Refining a minibinder against Nocardia ferritin

The target is ferritin from Nocardia, possibly a single domain of it: MTDSTLAEVFPVALRDQIRRGFTIAQQYLACAVYFDARRLPHLAAQCYRRHDRHRDNALRGVRHLLDRAIEVRIGGVDEPRSDLRSPRAAVEILLAAEQVFTGTAIALVDTARSQGDHLGEQFASWFLEEQQENVAALTTLLAVFDREEGTLFDIEEFVGRDMPGPGKSGPSGPEIAGAGKGI

The starting binder has 71 residues: LAREFARLQERFADAVDAGEPAEELLEILREKARVVQATGDERLRRIMRKLVSTAVAIVIARAKEERRRRR

Predicted complex (target, then binder):
């Protein structure tokens, strides 16, 4: 089985990372709908926002390749897990996905370095920093679920009041594809 | 080493999802720890360490569940 994200050629690895980014975005969408249907609006909102963040970050990868005149192929998106048994199980799935995605981001940095691809390394390092925030947020959320006396209401209040939303990339973040300059 | 760590991340996630015993998860965890120690880039190593810490918690939870089942 080919694992293109682990490829030793940065554009190939980045194309697979982009595909994985759209895939994890779809997992967040599936979880958002799950929480929404169960009247858990703060959890749902977090998942919708993180869907948007992952989609946007994947489009930044697309923009990186386009700016370098490298061919971009938009691949398929893996089917998200929709058979979610509980709110905690949904968060576990998301955390596992974020951990795997962070591992492939680490490999992306290494690939850029091994090829002397300085622009690729700059992009991949930014991507990896985004992943640290993603993993930390879900790790904290899962710990809140594991409190002995927390109810779903308490968790919703935590998410609504205390959990940071995924921010947009800062002023120094890469440009997103589709931000068109006209003509 | 980074690619090996990425493969270990997927192996661990797959093993957890498949319900593999805590002993199998622990073996993968040991391999991850070895890669972390061999990684020279301090920023990457710090990130890898955080991912390993999460994995340790998962292995502990699996081991406790197995002890309850055995009676």
């Amino acid at each position: 089985m080919t694992d293109s994200t682990l490829a030793e050629v940065f554009p190939v690895a980045l194309r697979d990372q982009i595909r994985r980014g759209f895939t994890i975005a779809q997992q967040y969408l599936a979880c958002a709908v799950y929480f929404d249907a169960r009247r858990l609006p703060h959890l749902a909102a977090q998942c919708y926002r993180r869907h948007d963040r992952h989609r946007d970050n994947a489009l930044r990868g697309v923009r990186h390749l386009l700016d370098r005149a490298i061919e971009v192929r938009i691949g398929g998106v893996d089917e998200p897990r929709s058979d979610l048994r509980s709110p905690r199980a949904a968060v576990e799935i998301l955390l596992a996905a974020e951990q795997v995605f962070t591992g492939t981001a680490i490999a992306l940095v290494d690939t850029a370095r091994s090829q002397g691809d300085h622009l690729g390394e700059q992009f991949a390092s930014w991507f990896l920093e985004e992943q640290q925030e993603n993993v930390a947020a879900l790790t904290t959320l899962l710990a809140v679920f594991d409190r002995e006396e927390g109810t779903l209401f308490d968790i919703e209040e935590f998410v609504g009041r205390d959990m940071p939303g995924p921010g947009k990339s800062g002023p120094s973040g890469p440009e997103i594809a589709g931000a068109g300059k006209g003509i | 080493l980074a690619r090996e760590f990425a493969r270990l991340q997927e192996r661990f996630a797959d093993a957890v999802d498949a319900g593999e015993p805590a002993e199998e998860l622990l073996e993968i965890l040991r391999e991850k720890a070895r890669v972390v120690q061999a990684t020279g880039d301090e920023r990457l190593r710090r990130i890898m360490r955080k991912l390993v810490s999460t994995a340790v918690a998962i292995v502990i939870a699996r081991a406790k569940e197995e002890r309850r089942r055995r009676r």

All structures and effects on binding described here are computed predictions, not laboratory measurements.

Problem: Would changing Asp41 to Thr, in a binder loop, hurt the grip on the target?

Solution: Yes, it is predicted to weaken binding greatly. Asp41 forms a salt bridge with the target's Arg113, which neutral threonine cannot replace, and the altered binder has no reliable placement. The charge pair probably helps anchor it. The starting design remains the baseline, the best design so far.

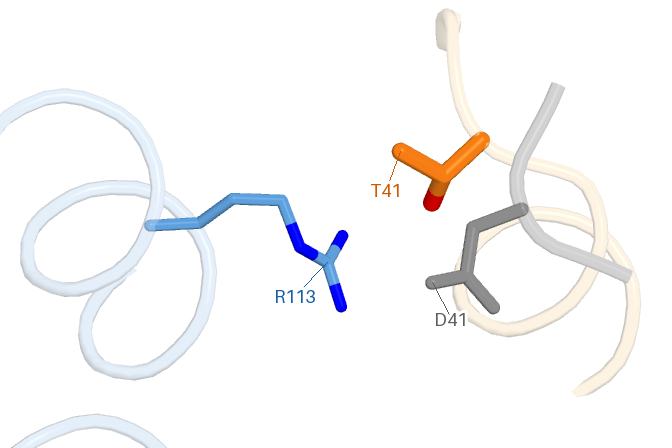
Asp41 to Thr beside target Arg113, with the old side chain gray, the new one orange and target residues blue. Only one of the repeated predictions is pictured each time, with dashes for its possible hydrogen bonds; only those that persist from model to model count as bonds in the text.

Problem: Can you tell me if Leu51 to Tyr, in the binder's third helix, compromises binding?

Solution: Yes, predicted binding is badly compromised, so Leu51 stays. Leucine nestles against the target's Gln99, Thr102 and Val135, whereas tyrosine leaves the bound arrangement uncertain. Its larger, hydroxyl-tipped ring may not fit there.

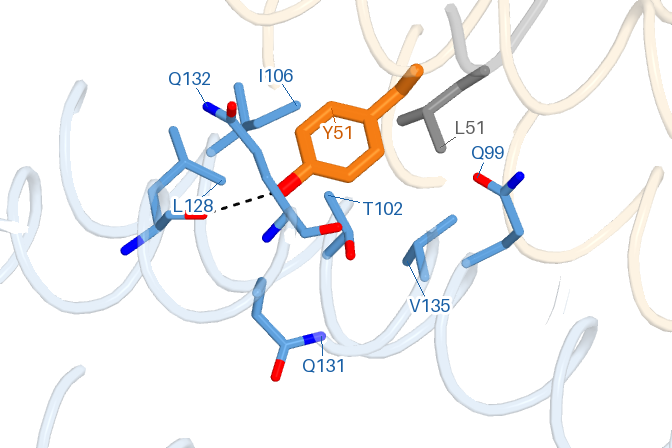
Leu51 to Tyr among target residues including Gln99, Thr102 and Val135.

Problem: Suppose Arg3 to Gln and Ala6 to Phe enter the binder's first helix together. What happens to binding?

Solution: It is expected to weaken sharply, and both are dropped. Arg3 only grazes the target's Ala107 and Thr111, and Ala6 its Gly103, Thr104 and Ala107. With both changed, no convincing complex emerges. Phenylalanine may crowd the target's helix, but this step cannot separate that from the loss of arginine.

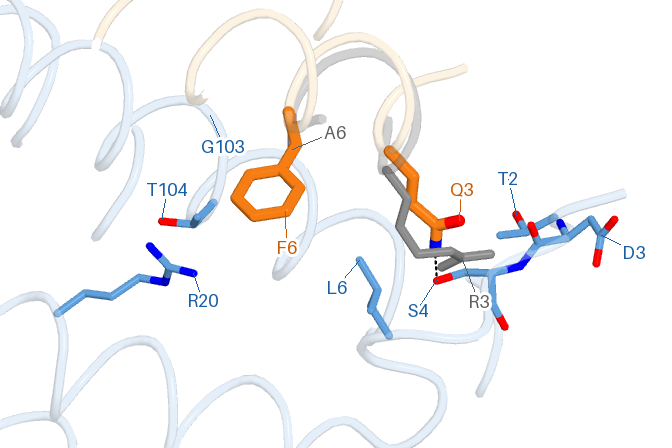
Arg3 to Gln and Ala6 to Phe, with target residues including Leu6, Gly103 and Thr104.

Problem: Does Thr54 to Ser, in the binder's third helix, cost us anything in binding?

Solution: No, it gains predicted binding, and Ser54 joins the baseline. Threonine rests against the target's Leu95 and Gln99, while serine makes a hydrogen bond to Gln99. Shedding the methyl group may free the hydroxyl to turn toward its partner.

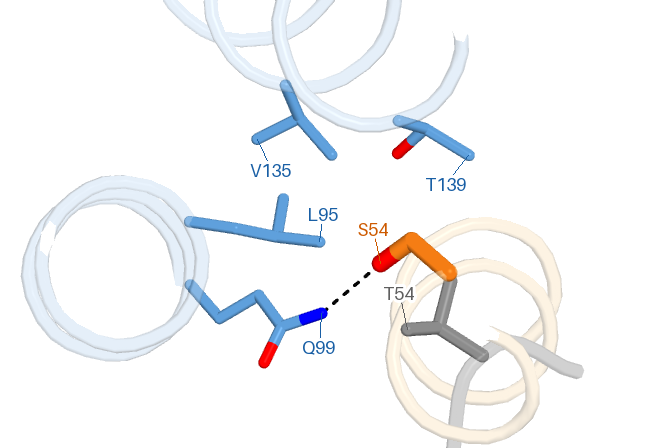
Thr54 to Ser near target Leu95, Gln99, Val135 and Thr139.

Problem: Does Lys32 to Arg, in the binder's second helix, make this a weaker binder?

Solution: Yes, far weaker in the prediction, so Lys32 stays. Lysine just brushes the target's Gln99, and arginine finds no lasting contact. Both are positively charged, and so small a difference in contacts does not explain the loss.

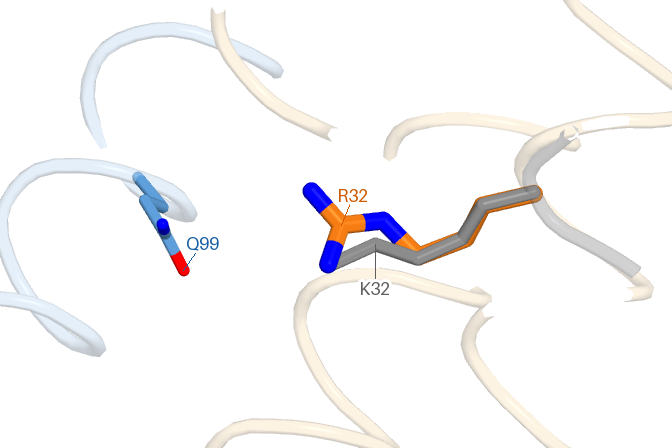
Lys32 to Arg with target Gln99.

Problem: Ile58 to Leu, in the binder's third helix: keep or toss?

Solution: Keep; computed binding improves, and Leu58 enters the baseline. Isoleucine lies against the target's Leu95 and Ala96, and leucine holds both while also reaching Glu92. Branching farther from the backbone seems to suit this surface. Elsewhere, binder Phe5 gains contact with target Ile106, and binder Gln9 trades contact with target Val100 for a hydrogen bond to Gln99, although binder Arg62 loses its salt bridge to Glu92.

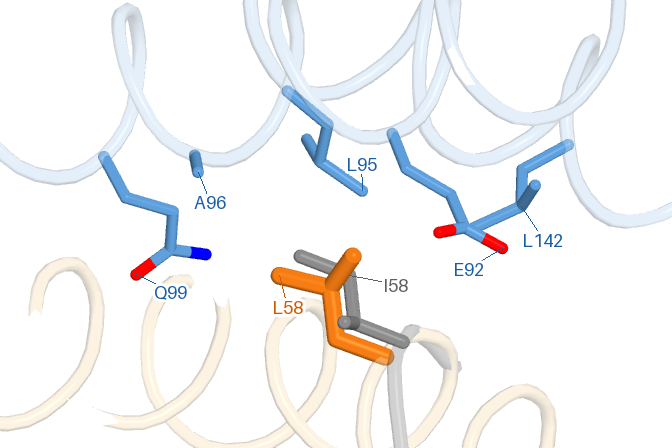
Ile58 to Leu with target Glu92, Leu95, Ala96, Gln99 and Leu142.

Problem: Would Gln9 to Asn in the binder's first helix, together with Ile47 to Leu in its third, hurt its grip?

Solution: Yes, the modelled grip is much weaker, and neither is kept. The shorter Asn9 retains the hydrogen bond to the backbone of target Gln99 and touches Val100, but loses the bond to the Gln99 side chain. Leu47 meets target Leu128 and Gln132, as isoleucine does. Other contacts shift both ways: binder Lys32 gains a bond to Gln99, for instance, while binder Phe5 leaves target Ile106. Lost reach at position 9 is a plausible cause, but neither change is tested alone.

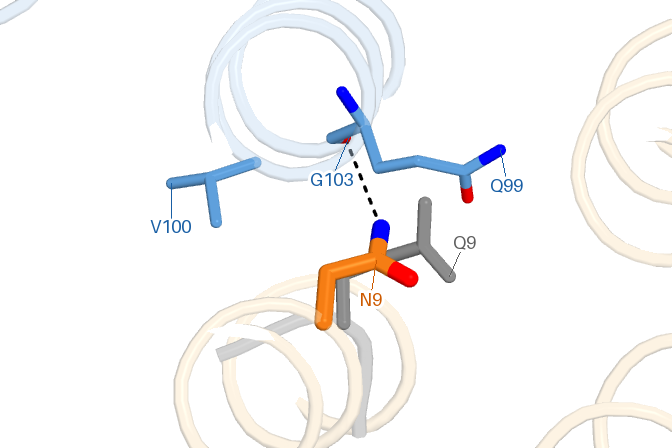
Gln9 to Asn beside target Gln99, Val100 and Gly103.

Problem: Can you tell me if Ala61 to Ser, in the binder's third helix, compromises binding?

Solution: No, predicted binding is about the same, and the baseline keeps Ala61. Alanine scarcely reaches the target's Glu92. Serine hydrogen-bonds to its Arg88, Glu92 and Asp146 and touches Leu142, while binder Leu58 also reaches Leu142 and binder Glu65 pairs with Arg88. The new polar bonds may only repay the cost of taking these groups away from water.

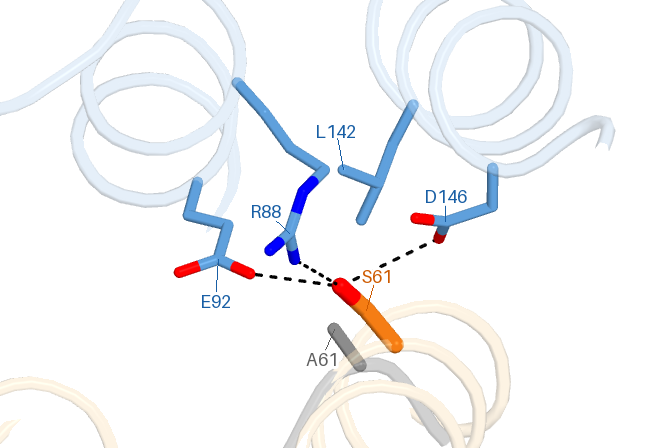
Ala61 to Ser among target Arg88, Glu92, Leu142 and Asp146.

Problem: Suppose Leu58 to Asp is introduced into the binder's third helix. What happens to binding?

Solution: It is predicted to fall steeply, so Leu58 stays. Leucine's packing against target Glu92, Leu95 and Ala96 gives way to glancing contact with Gln99 and Leu142. Hydrogen bonds from binder Gln9 and Leu51 to target Gln99, and from binder Ser54 to target Thr139, also disappear. A short, negative side chain probably sits poorly on a largely nonpolar patch beside a glutamate.

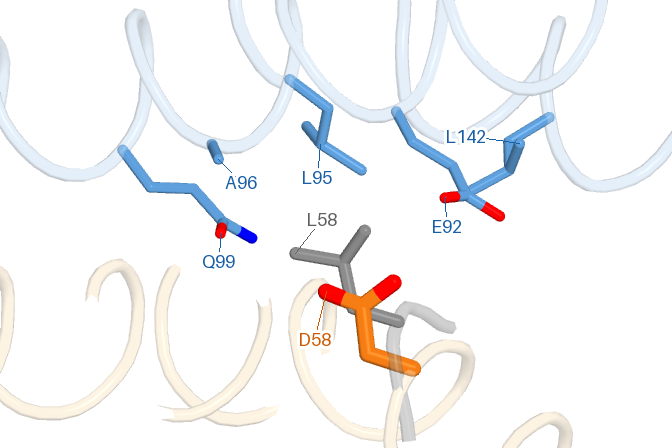
Leu58 to Asp with target Glu92, Leu95, Ala96, Gln99 and Leu142.

Problem: Do Ile47 to Trp and Ala55 to His, both in the binder's third helix, cost us anything?

Solution: Yes, a great deal of predicted binding, and both are discarded. Ile47 sits against the target's Leu128 and Gln132, and Ala55 skims its Gln99. After the changes, the binder cannot be placed with confidence. Either bulky ring could hold the helices apart, and their effects cannot be separated.

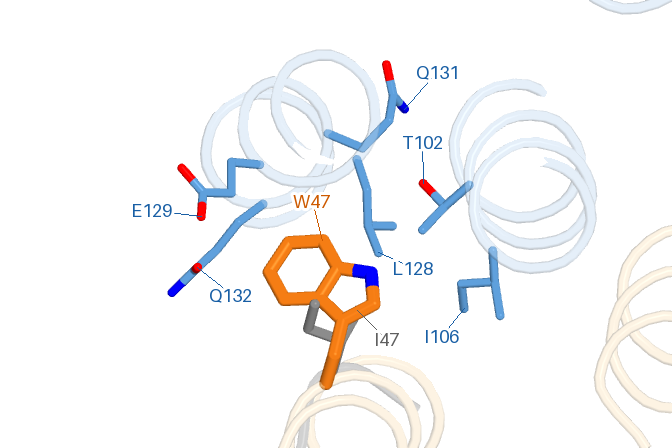
Ile47 to Trp among target residues including Ile106, Leu128 and Gln132.

Problem: Does Ala2 to Leu, early in the binder's first helix, make this a weaker binder?

Solution: Yes, much weaker as modelled, so Ala2 stays. Alanine touches the target's Asp110, and leucine adds Ile106, but binder Leu44 and Met48 both lose their hold on Ile106. Leucine may displace more useful packing than it supplies, despite a new hydrogen bond from binder Arg3 to target Thr111.

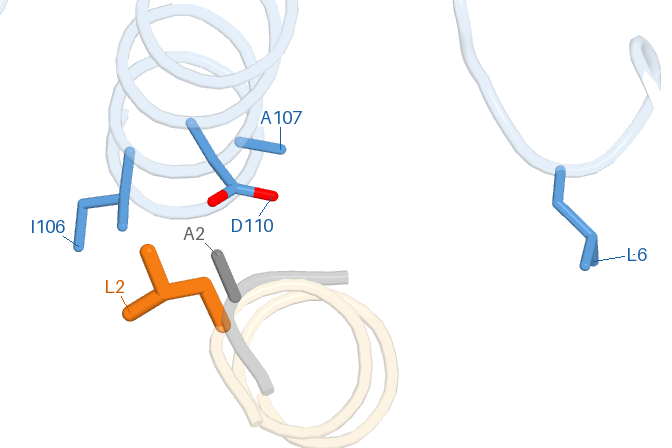
Ala2 to Leu near target Leu6, Ile106, Ala107 and Asp110.

Problem: Leu51 to His, in the binder's third helix: keep or toss?

Solution: Toss; predicted binding is far worse. Leu51 fits against target Gln99, Thr102 and Val135, and its backbone hydrogen-bonds to Gln99. Histidine, like tyrosine, yields no dependable complex, suggesting that this site prefers a flexible nonpolar side chain to a flat ring bearing polar atoms.

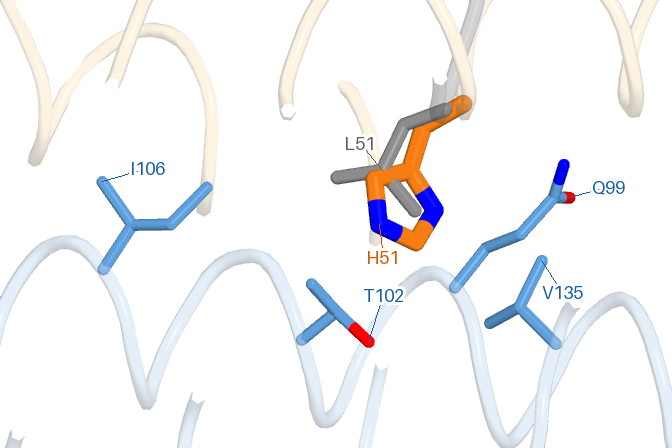
Leu51 to His with target Gln99, Thr102, Ile106 and Val135.

Problem: Would Lys64 to Trp, late in the binder's third helix, hurt its grip?

Solution: No, binding is expected to hold roughly steady, and the baseline keeps Lys64. Either residue makes only faint contact with the target's Asp146 in this comparison. The position probably lies at the rim, where extra bulk has room but little to grip.

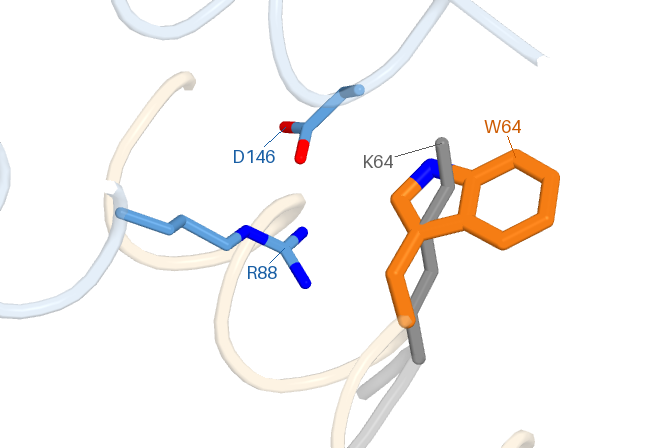
Lys64 to Trp near target Arg88 and Asp146.

Problem: Can you tell me if Asp17 to Asn in the binder's first helix, with Arg71 to Gln at its tail, compromises binding?

Solution: It doesn't; predicted binding strengthens, and both join the baseline. Asp17 forms a salt bridge with target Arg81, whereas Asn17 lies against that arginine and makes a backbone hydrogen bond with it. Binder Ala13 gains contact with target Ala96, as do binder Leu58 and Ala61 with target Leu142, so the binder may settle more closely. Position 71 has no stable target contact before or after, which points toward Asn17, but the gain belongs to the pair.

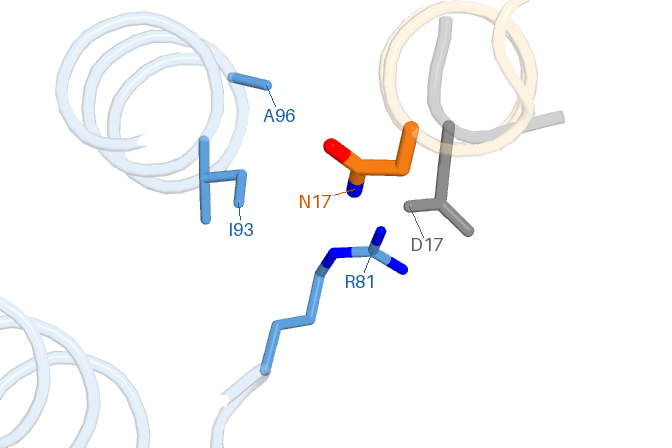
Asp17 to Asn with target Arg81, Ile93 and Ala96.

Problem: Suppose Ser54 to Phe is introduced into the binder's third helix. What happens to binding?

Solution: It is predicted to weaken, so Ser54 stays. Serine hydrogen-bonds to the target's Gln99 and Thr139, while phenylalanine instead leans on Val135, Ala136 and Thr139. Binder Arg43 gains a salt bridge with target Glu129, but binder Gln9 loses packing against Gln99, and binder Leu58 and Ala61 leave target Leu142. The ring's contacts apparently cannot make up for the lost bonds and fit.

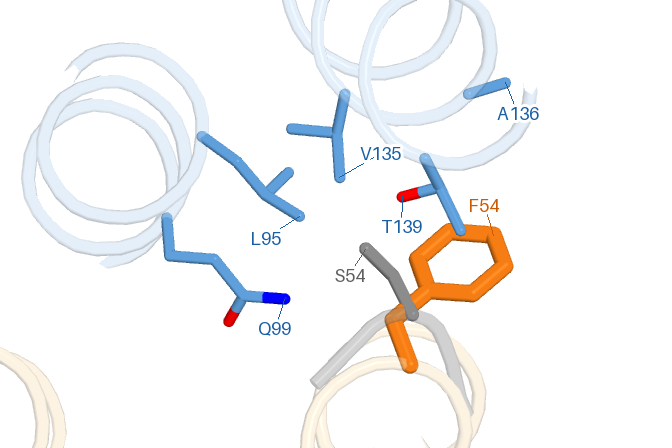
Ser54 to Phe among target Leu95, Gln99, Val135, Ala136 and Thr139.

The best design overall carries Asp17 to Asn, Thr54 to Ser, Ile58 to Leu and Arg71 to Gln. It is predicted to bind far better than the start, with a confidently modelled interface.

Its sequence is: LAREFARLQERFADAVNAGEPAEELLEILREKARVVQATGDERLRRIMRKLVSSAVALVIARAKEERRRRQ

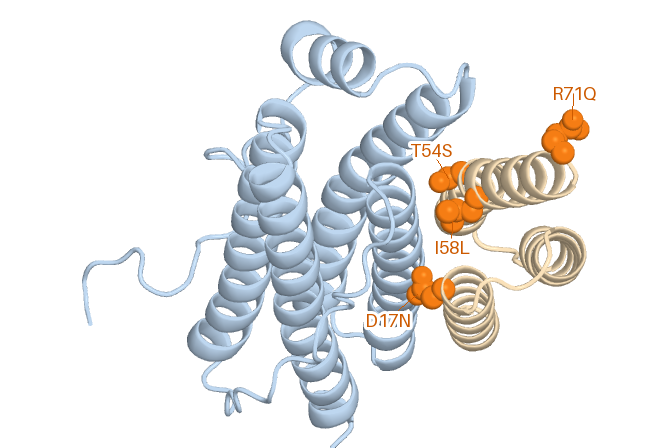
The whole final complex, with the target pale blue, the binder pale orange and side chains that differ from the start as orange spheres.

Against this target, the predictions favor a stripe of medium-sized nonpolar side chains along the binder's third helix. Leu51 covers target Thr102 and Val135, and Leu58 covers target Leu95, Ala96 and Leu142. Binder Leu44, Ile47 and Met48, joined by Phe5 from the first helix, gather around target Ile106. They also favor well-placed polar groups: binder Gln9 and a small Ser54 bonding to target Gln99, and a negative Asp41 facing target Arg113. Neutral Asn17 suits target Arg81, at least when accompanied by binder Gln71.

The predictions argue against polar rings at binder position 51, a negative charge at 58, a large ring at 54, leucine at 2 and, for unclear reasons, arginine at 32. Bulky rings at 6, 47 and 55 are suspect, though seen only in paired changes. Extra hydrogen bonds at 61 and extra bulk at 64 bring no computed gain.